# Nanobody mutations against a Sulfurimonas CheX-like protein

The target is a chemotaxis phosphatase CheX-like domain-containing protein from Sulfurimonas.

Target sequence: MMIENIENAAKNFCIHQLGIECQKRKNYKNEKKFIASIDIIVNNGDKYRVFIAANKAFIQGIATLFLEEEKSDMETLQDMTLESANLIVGSAKVIAEESENPYEIGTPFFESIAPFDINYDTMVTLANDTKELIIAVKRLDA

Starting nanobody, numbered sequentially along the chain: QVQLVESGGGLVQAGGSLRLSCAASGSFFDFYLQGWYRQAPGKQRELVAAIMASGMKKYADSVKGRFTLSRDNAKNTVYLQMNSLKPEDTAVYYCNVYGFSKYWGQGTQVTVSS

Predicted complex (target, then binder):
């Protein structure tokens, strides 16, 4: 399933890049998330929107990893949110190609900084300590 | 397999210029986080410059105004133009392209003589 590949890609990113084990949670905290989306187009023409929603602690962790910044400004955190969507969903695309289920992905788009309140079809929450990441997938109508 | 090839290093006098290139094989330029890092003898590897999905560029304080990062997506290549080089810039320079999060080049030596 699409969300399972994205979840696995995100867990791999957590352990191999951030050095933390992200564990699945039933619920997520009601706090502001940095939210980006990236679209997926399957060979049959079906289109999906993947939302990557992460709290500030998660996104700052990525900025610290890549930019060696302990405290980043808002513009940098927004850009790093786009990069996290690209890295996670792009890694999931590689997994899908290895399973002979290829699809195309678009350019990530920054949605908002807000509590997560987006309509979705499937969702998973990953967390470790103060860091939290929501992955949500919504099928788009033609 | 993804392979990264750095080039353009060498020996240069202080005040001189070099242009580093990082050419990537494969189609991973669908993922737009690329950076240059360097490691001097006895020191930890440090970020020099990065270009993000938005096109925003970040530079280490020590190189701001002297180094310029650029990207040619058609050629899967990232360039680092290094001007006004100082002996402190002496290091092995590595590129990284985060399409698959783990790919590093073998590095290119830059030596700046006083």
């Amino acid at each position: 399933m699409m969300i399972e590949n994205i979840e696995n890609a995100a867990k791999n990113f957590c352990i191999h890049q951030l050095g933390i084990e992200c564990q699945k949670r039933k619920n997520y905290k009601n706090e502001k998330k940095f939210i980006a989306s990236i679209d997926i187009i399957v060979n049959n023409g079906d289109k999906y929107r993947v939302f990557i929603a992460a709290n500030k602690a998660f996104i700052q962790g990525i900025a610290t990893l890549f930019l060696e910044e302990e405290k980043s400004d808002m513009e940098t955190l927004q850009d790093m949110t786009l990069e996290s969507a690209n890295l996670i969903v792009g890694s999931a695309k590689v997994i899908a190609e290895e399973s002979e289920n290829p699809y195309e992905i678009g350019t990530p788009f920054f949605e908002s900084i807000a509590p997560f309140d987006i309509n979705y079809d499937t969702m998973v929450t990953l967390a470790n300590d103060t860091k939290e990441l929501i992955i949500a997938v919504k099928r788009l109508d033609a | 397999q993804v392979q990264l090839v750095e080039s353009g290093g060498g020996l240069v006098q202080a005040g001189g210029s070099l242009r580093l290139s990082c050419a990537a094989s494969g189609s991973f330029f669908d993922f737009y986080l690329q950076g240059w890092y360097r490691q001097a003898p006895g020191k930890q590897r440090e970020l020099v410059a990065a270009i993000m999905a938005s096109g925003m560029k970040k530079y280490a304080d020590s190189v701001k105004g002297r180094f310029t990062l650029s990207r040619d997506n058609a050629k899967n290549t990232v360039y680092l133009q290094m001007n006004s080089l100082k002996p402190e810039d002496t290091a092995v320079y590595y590129c990284n392209v985060y399409g698959f999060s783990k790919y590093w080049g073998q590095g290119t030596q830059v030596t700046v003589s006083s």

All structures and effects described here come from computational prediction, and none has been confirmed by experiment.

## F100Y and S101L

In the binder's CDR3, F100 rests against target V94, and the backbone of S101 hydrogen-bonds to target Q17. Under F100Y and S101L, predicted binding is essentially unaffected. Y100 lies against target S91 instead, and L101 only grazes Q17, so the mutant seems to rearrange contacts without a net gain. The starting design remains the parent sequence.

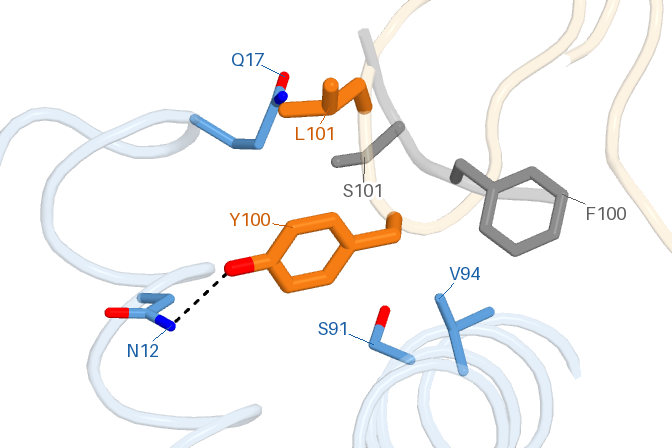
F100Y and S101L near target Q17, S91 and V94, with old side chains gray, new ones orange and target residues blue. Each close-up shows one of several predicted models, with close polar atoms joined by dashes; only those that persist from model to model count as bonds in the text.

## A53I and K102Q

A53, in CDR2, makes a backbone hydrogen bond to target E83, while K102, in CDR3, has no steady contact. With A53I and K102Q, the predicted affinity for the target rises. I53 keeps the hydrogen bond and packs against target L82, E83, N86 and P108, whereas Q102 hardly reaches target Q17. The larger hydrophobic side chain probably covers surface that alanine leaves open, although neither mutation is tried alone. Both enter the parent sequence.

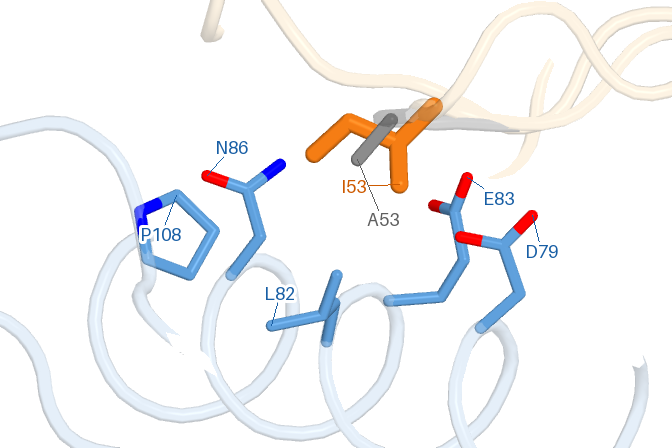
A53I beside target L82, E83, N86 and P108.

## L33T, S54A, F100W and S101D

L33, in CDR1, bonds through its backbone to target E83, and S54, in CDR2, hydrogen-bonds to target D79. F100 now lies against target S91, and S101 grazes target Q17. Our model estimates that these four mutations greatly diminish binding. The mutant has no reliable pose, so there are no new contacts to interpret and no single mutation to blame. The parent sequence is kept.

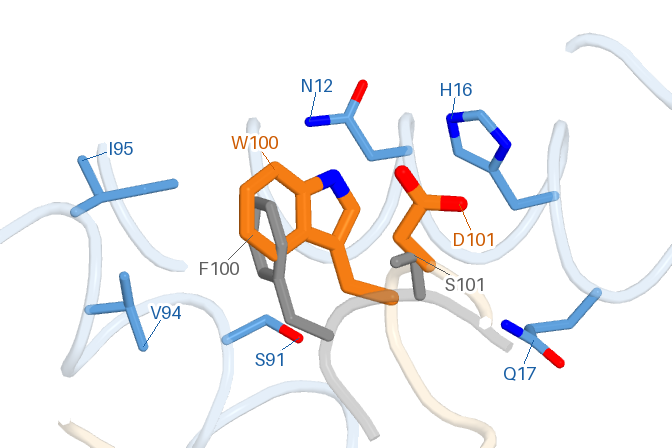
F100W and S101D with target Q17, S91, V94 and I95.

## S54R and Y98V

S54 hydrogen-bonds to target D79, and Y98, in CDR3, packs against target F66. Under S54R and Y98V, predicted binding is better. R54 forms a salt bridge with target D79, hydrogen-bonds to Q78 and lies along D79 and L82. V98 retains target F66 and adds L87. A long cation suits the acidic helix and a compact hydrocarbon suits the nonpolar patch, so either mutation could contribute. Both are carried forward.

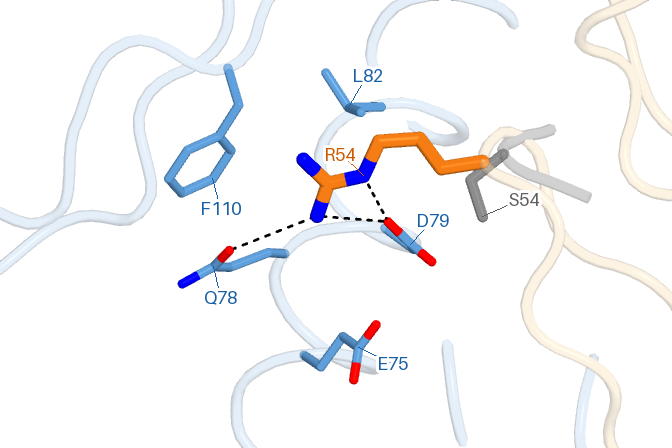
S54R near target Q78, D79 and L82.

## I53S and G99Y

I53 packs against target D79 and L82, and G99, in CDR3, only brushes target N86 and L87. With I53S and G99Y, the predicted affinity falls. S53 has just a faint contact with target E83, Y99 scarcely meets L87, and binder L33 stops packing against E83. The likely cost is the lost hydrophobic cover at 53, though tyrosine may share the blame. Neither mutation is kept.

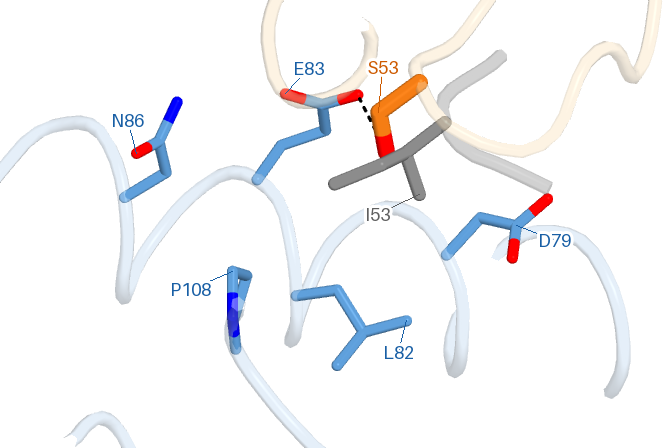
I53S with target D79, L82 and E83.

## F31T, Y32I, I53L and V98Y

In CDR1, F31 sits on target T107 and Y32 grazes target E83. I53 covers target D79 and L82, and V98 covers target F66 and L87. Our model estimates that this set of mutations diminishes binding. T31 hydrogen-bonds to target N86, I32 stays marginal, and L53 shifts to target P108 with a backbone bond to E83. Y98 keeps target F66 and bonds to Q17 but gives up L87. The new hydrogen bonds apparently do not repay the lost packing, and the parent sequence stands.

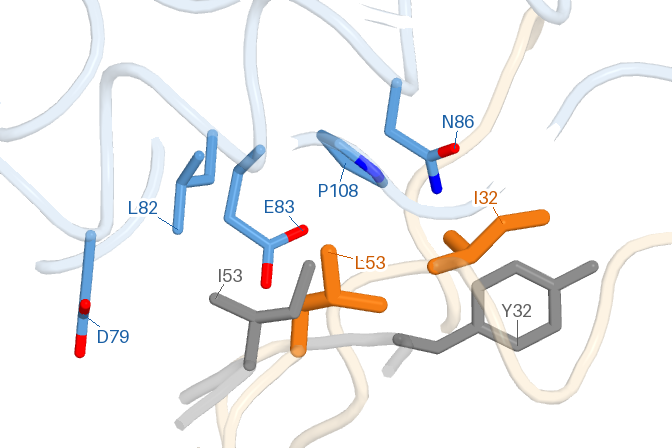
I53L and Y32I near target L82, E83, N86 and P108.

## M52Y and F100I

M52, in CDR2, nestles among target L67, T76, D79 and M80. F100 packs against target G90 and I105, with a backbone hydrogen bond to S91. Under M52Y and F100I, predicted binding is far worse, and no dependable pose emerges. A rigid ring may not fit where flexible methionine does, but F100I could equally be responsible. Both are dropped.

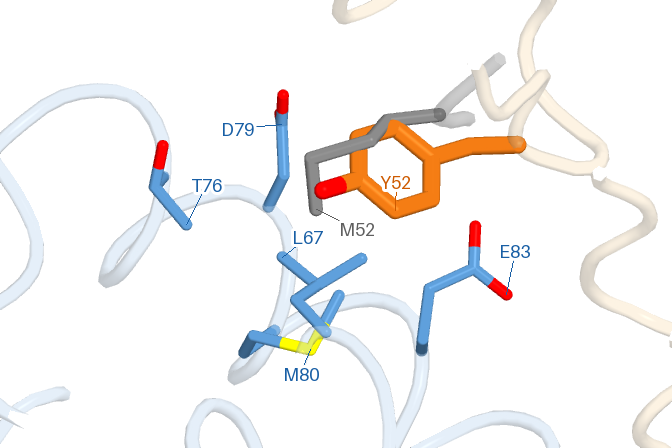
M52Y among target L67, T76, D79 and M80.

## M56R

M56, in CDR2, lies against target E75 and T76. With M56R, the predicted affinity rises. Arginine still packs against target E75, and it adds salt bridges to D73 and E75 and a hydrogen bond to T76. Binder R54 also gains a bond to the backbone of target E75. This mutation is made alone, so the credit is its own, most plausibly because it brings positive charge to an acidic cluster. It joins the parent sequence.

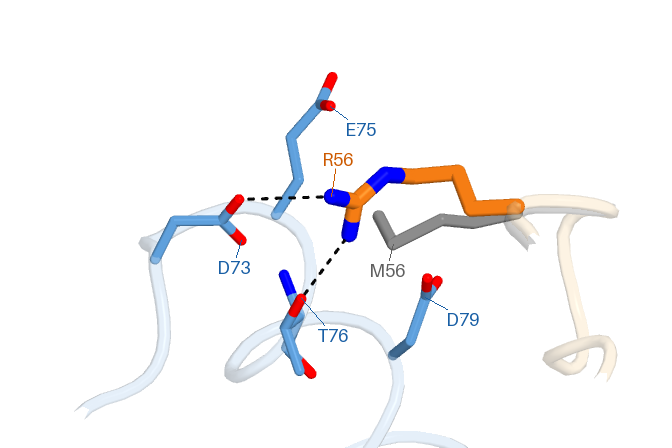
M56R facing target D73, E75 and T76.

## F31Y, M52K, R54K and G99I

F31 rests on target T107, M52 on target D79 and M80, and G99 brushes target N86 and L87. R54 ties together target E75, Q78, D79 and L82. Our model estimates that these mutations sharply diminish binding. Y31 adds a backbone bond to target N86, K52 bonds to target T76 but leaves M80, and I99 remains peripheral. K54 keeps its packing but loses the salt bridge and hydrogen bonds, while binder R56 and K58 both lose their bonds to target T76. This unravelling of the CDR2 polar network probably explains the drop, and suggests that positive charge alone is insufficient. The parent sequence is unchanged.

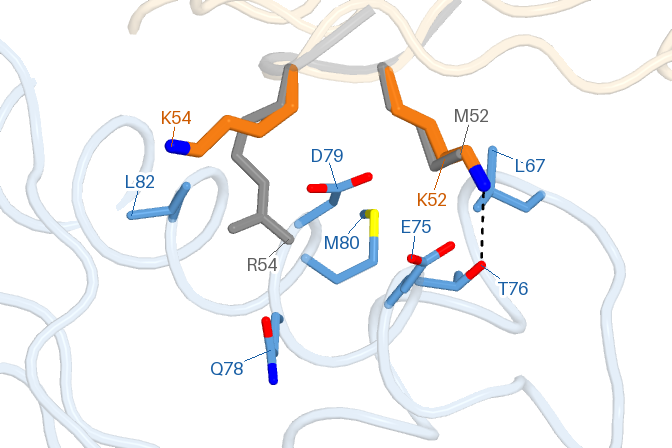
M52K and R54K near target T76, Q78, D79 and M80.

## R54Y and G99R

R54 pairs with target D79 and hydrogen-bonds to Q78 and the E75 backbone, while G99 has little contact. Under R54Y and G99R, predicted binding is worse. Y54 turns toward target L82 and T107 and bonds to the P108 backbone, and R99 barely reaches target L87. Binder R56 also loses its salt bridge to target D73. Weaker pairing with the acidic residues is a likely cause, and the mutant is set aside.

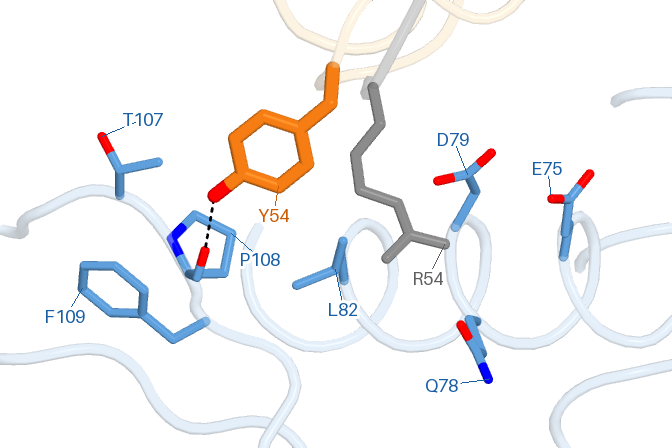
R54Y with target D79, L82, T107 and P108.

## F31M and K58M

F31 packs against target T107. K58, in CDR2, forms a salt bridge with target E69 and a hydrogen bond with T76. With F31M and K58M, the predicted affinity falls. M31 touches the target only lightly, and M58 packs against target L67 and E69 but cannot replace lysine's charged amine. Either loss could account for the result, and neither mutation is retained.

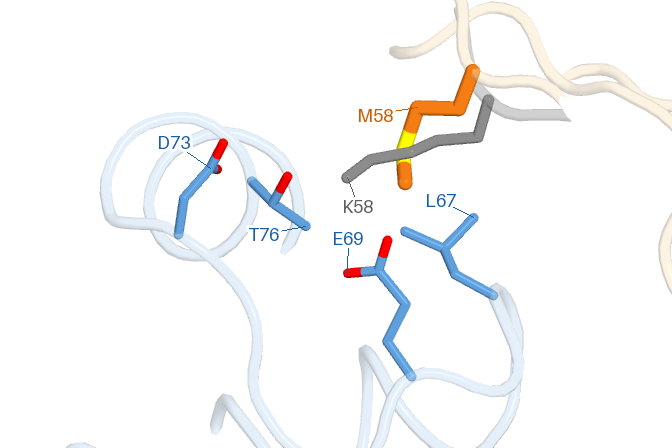
K58M beside target L67, E69 and T76.

## L33I and G99Y

L33 packs against target F66 and E83 and bonds to E83 through its backbone, while G99 skims target N86 and L87. Our model estimates that L33I and G99Y diminish binding. I33 meets target M80 and E83 but loses F66 and the hydrogen bond, and Y99 again gains no firm contact. Branching close to the backbone may fit poorly at 33. However, G99Y is shared with an earlier weakened mutant and may itself be costly. The parent sequence stays.

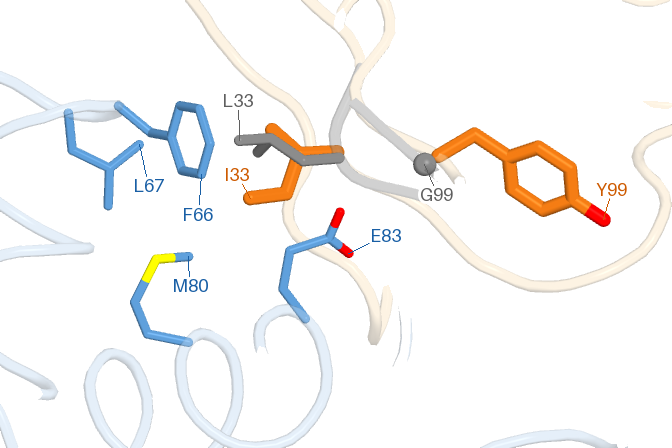
L33I and G99Y, with target F66, L67, M80 and E83.

## Y32F, M52E, R56H and K58R

Y32 lies against target N86, and M52 against target D79 and M80. R56 forms salt bridges with target D73 and E75, and K58 with target E69. Under these four mutations, predicted binding is worse. F32 and R58 preserve the main contacts of the residues they replace. E52 bonds to target T76 but puts a negative charge beside D79, and H56 hydrogen-bonds to target E75 without either salt bridge. A poorer charge match is the likely reason, and none of the mutations is kept.

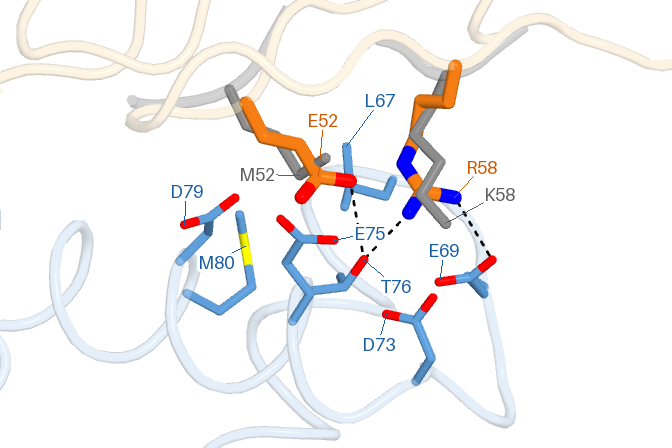
M52E and K58R near target L67, E69, T76 and D79.

## A50S, M52L, G99L and F100Q

A50, in CDR2, grazes target L67, and M52 packs against target D79 and M80. G99 brushes target N86 and L87, and F100 covers target G90 and I105 with a backbone bond to S91. With these four mutations, the predicted affinity rises. L52 packs against target L67, T76 and D79, while Q100 keeps the backbone bond and lies along target G90, S91 and V94. S50 and L99 make only slight contact. A better fit at 52 or 100 is plausible, but the effects cannot be separated. All four enter the parent sequence.

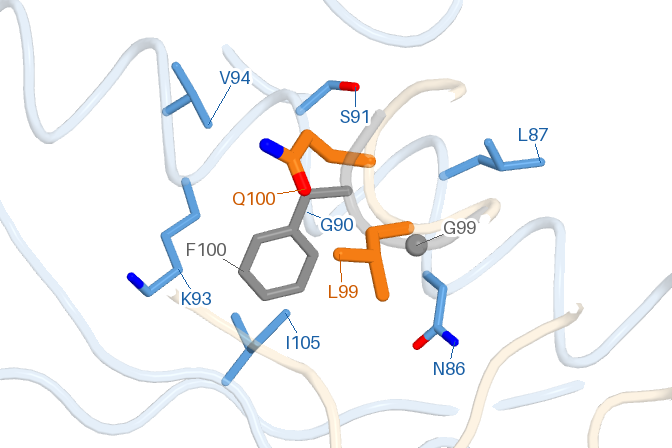
F100Q and G99L along target L87, G90, S91 and V94.

## S101F

S101 hardly touches target L87. Our model estimates that S101F leaves binding about the same. F101 packs against target V94, but binder L52 loses its contact with target T76. The gain and loss may offset each other, or this position may simply matter little. Serine stays.

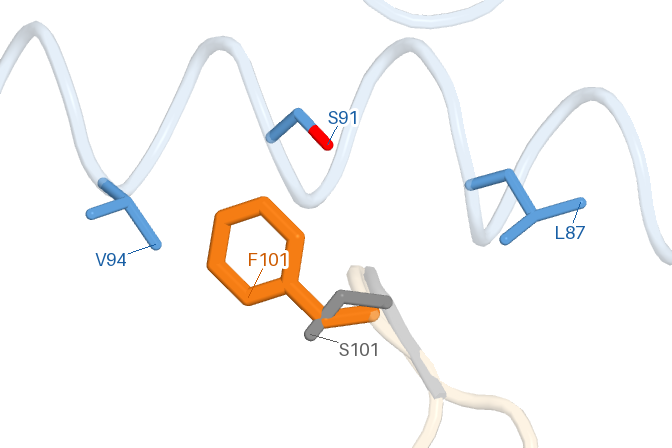
S101F near target L87, S91 and V94.

## Y32D and L33F

Y32 lightly touches target E83 and N86, and L33 packs against target F66 and E83 with a backbone bond to E83. Under Y32D and L33F, predicted binding is far worse. D32 brings a like charge close to target E83, and F33 packs against target F66 and L67 but loses E83. Binder F31 also loses its backbone bond to target N86. Repulsion and extra bulk may both displace CDR1, and the mutant is discarded.

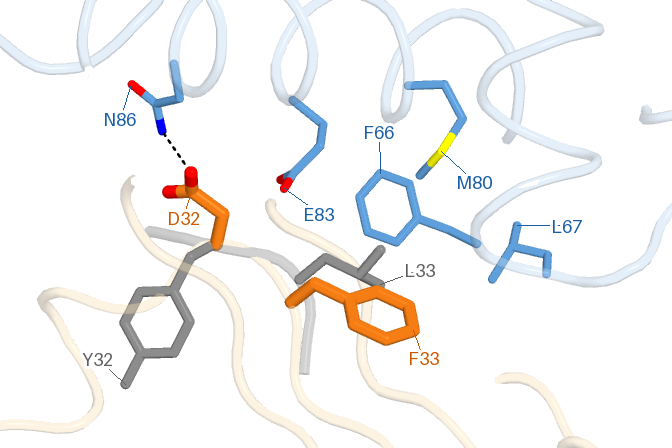
L33F and Y32D near target F66, L67, E83 and N86.

## The final design and what the target favors

The best design carries A50S, M52L, A53I, S54R, M56R, Y98V, G99L, F100Q and K102Q. Its modelled interface is confident, and it is predicted to bind far better than the starting nanobody.

Final sequence: QVQLVESGGGLVQAGGSLRLSCAASGSFFDFYLQGWYRQAPGKQRELVASILIRGRKKYADSVKGRFTLSRDNAKNTVYLQMNSLKPEDTAVYYCNVVLQSQYWGQGTQVTVSS

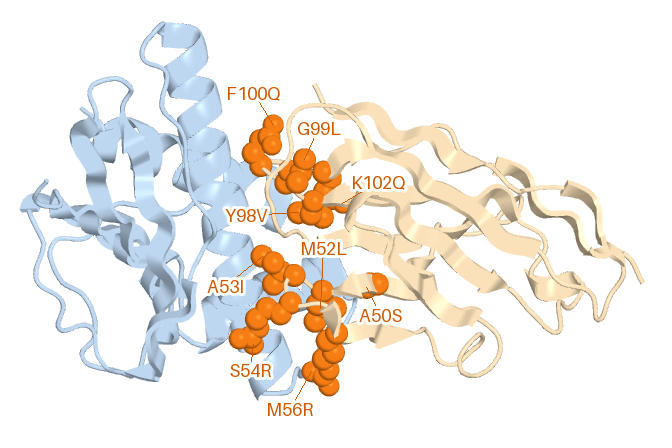
The whole final complex, with the target pale blue, the binder pale orange and the side chains that differ from the start as orange spheres.

The predictions favor long, positively charged CDR2 side chains that can also hydrogen-bond: R54 for target D79 and Q78, R56 for target D73, E75 and T76, and K58 for target E69 and T76. The evidence is clearest for R56, since the other preferences come from combined mutations.

Beside this charged network, the predictions favor medium-sized aliphatic residues. L52 fits among target L67, T76 and D79, I53 covers target L82, L33 spans target F66 and E83, and V98 meets target F66 and L87. F31 rests on target T107, and Q100 follows the target helix from G90 to V94. Binder F29, on target N86 and I105, and framework Y37 and L47, on target F66 to E68, also contribute contacts but are never varied. Positions 50, 99 and 101 show no clear demand for target contact.

The predictions argue against acidic residues at binder positions 32 and 52, which face target E83 and D79, and against giving up the CDR2 salt bridges. More tentatively, they disfavor aromatic rings at 33 and 52, tyrosine at 99 and a small polar side chain at 53.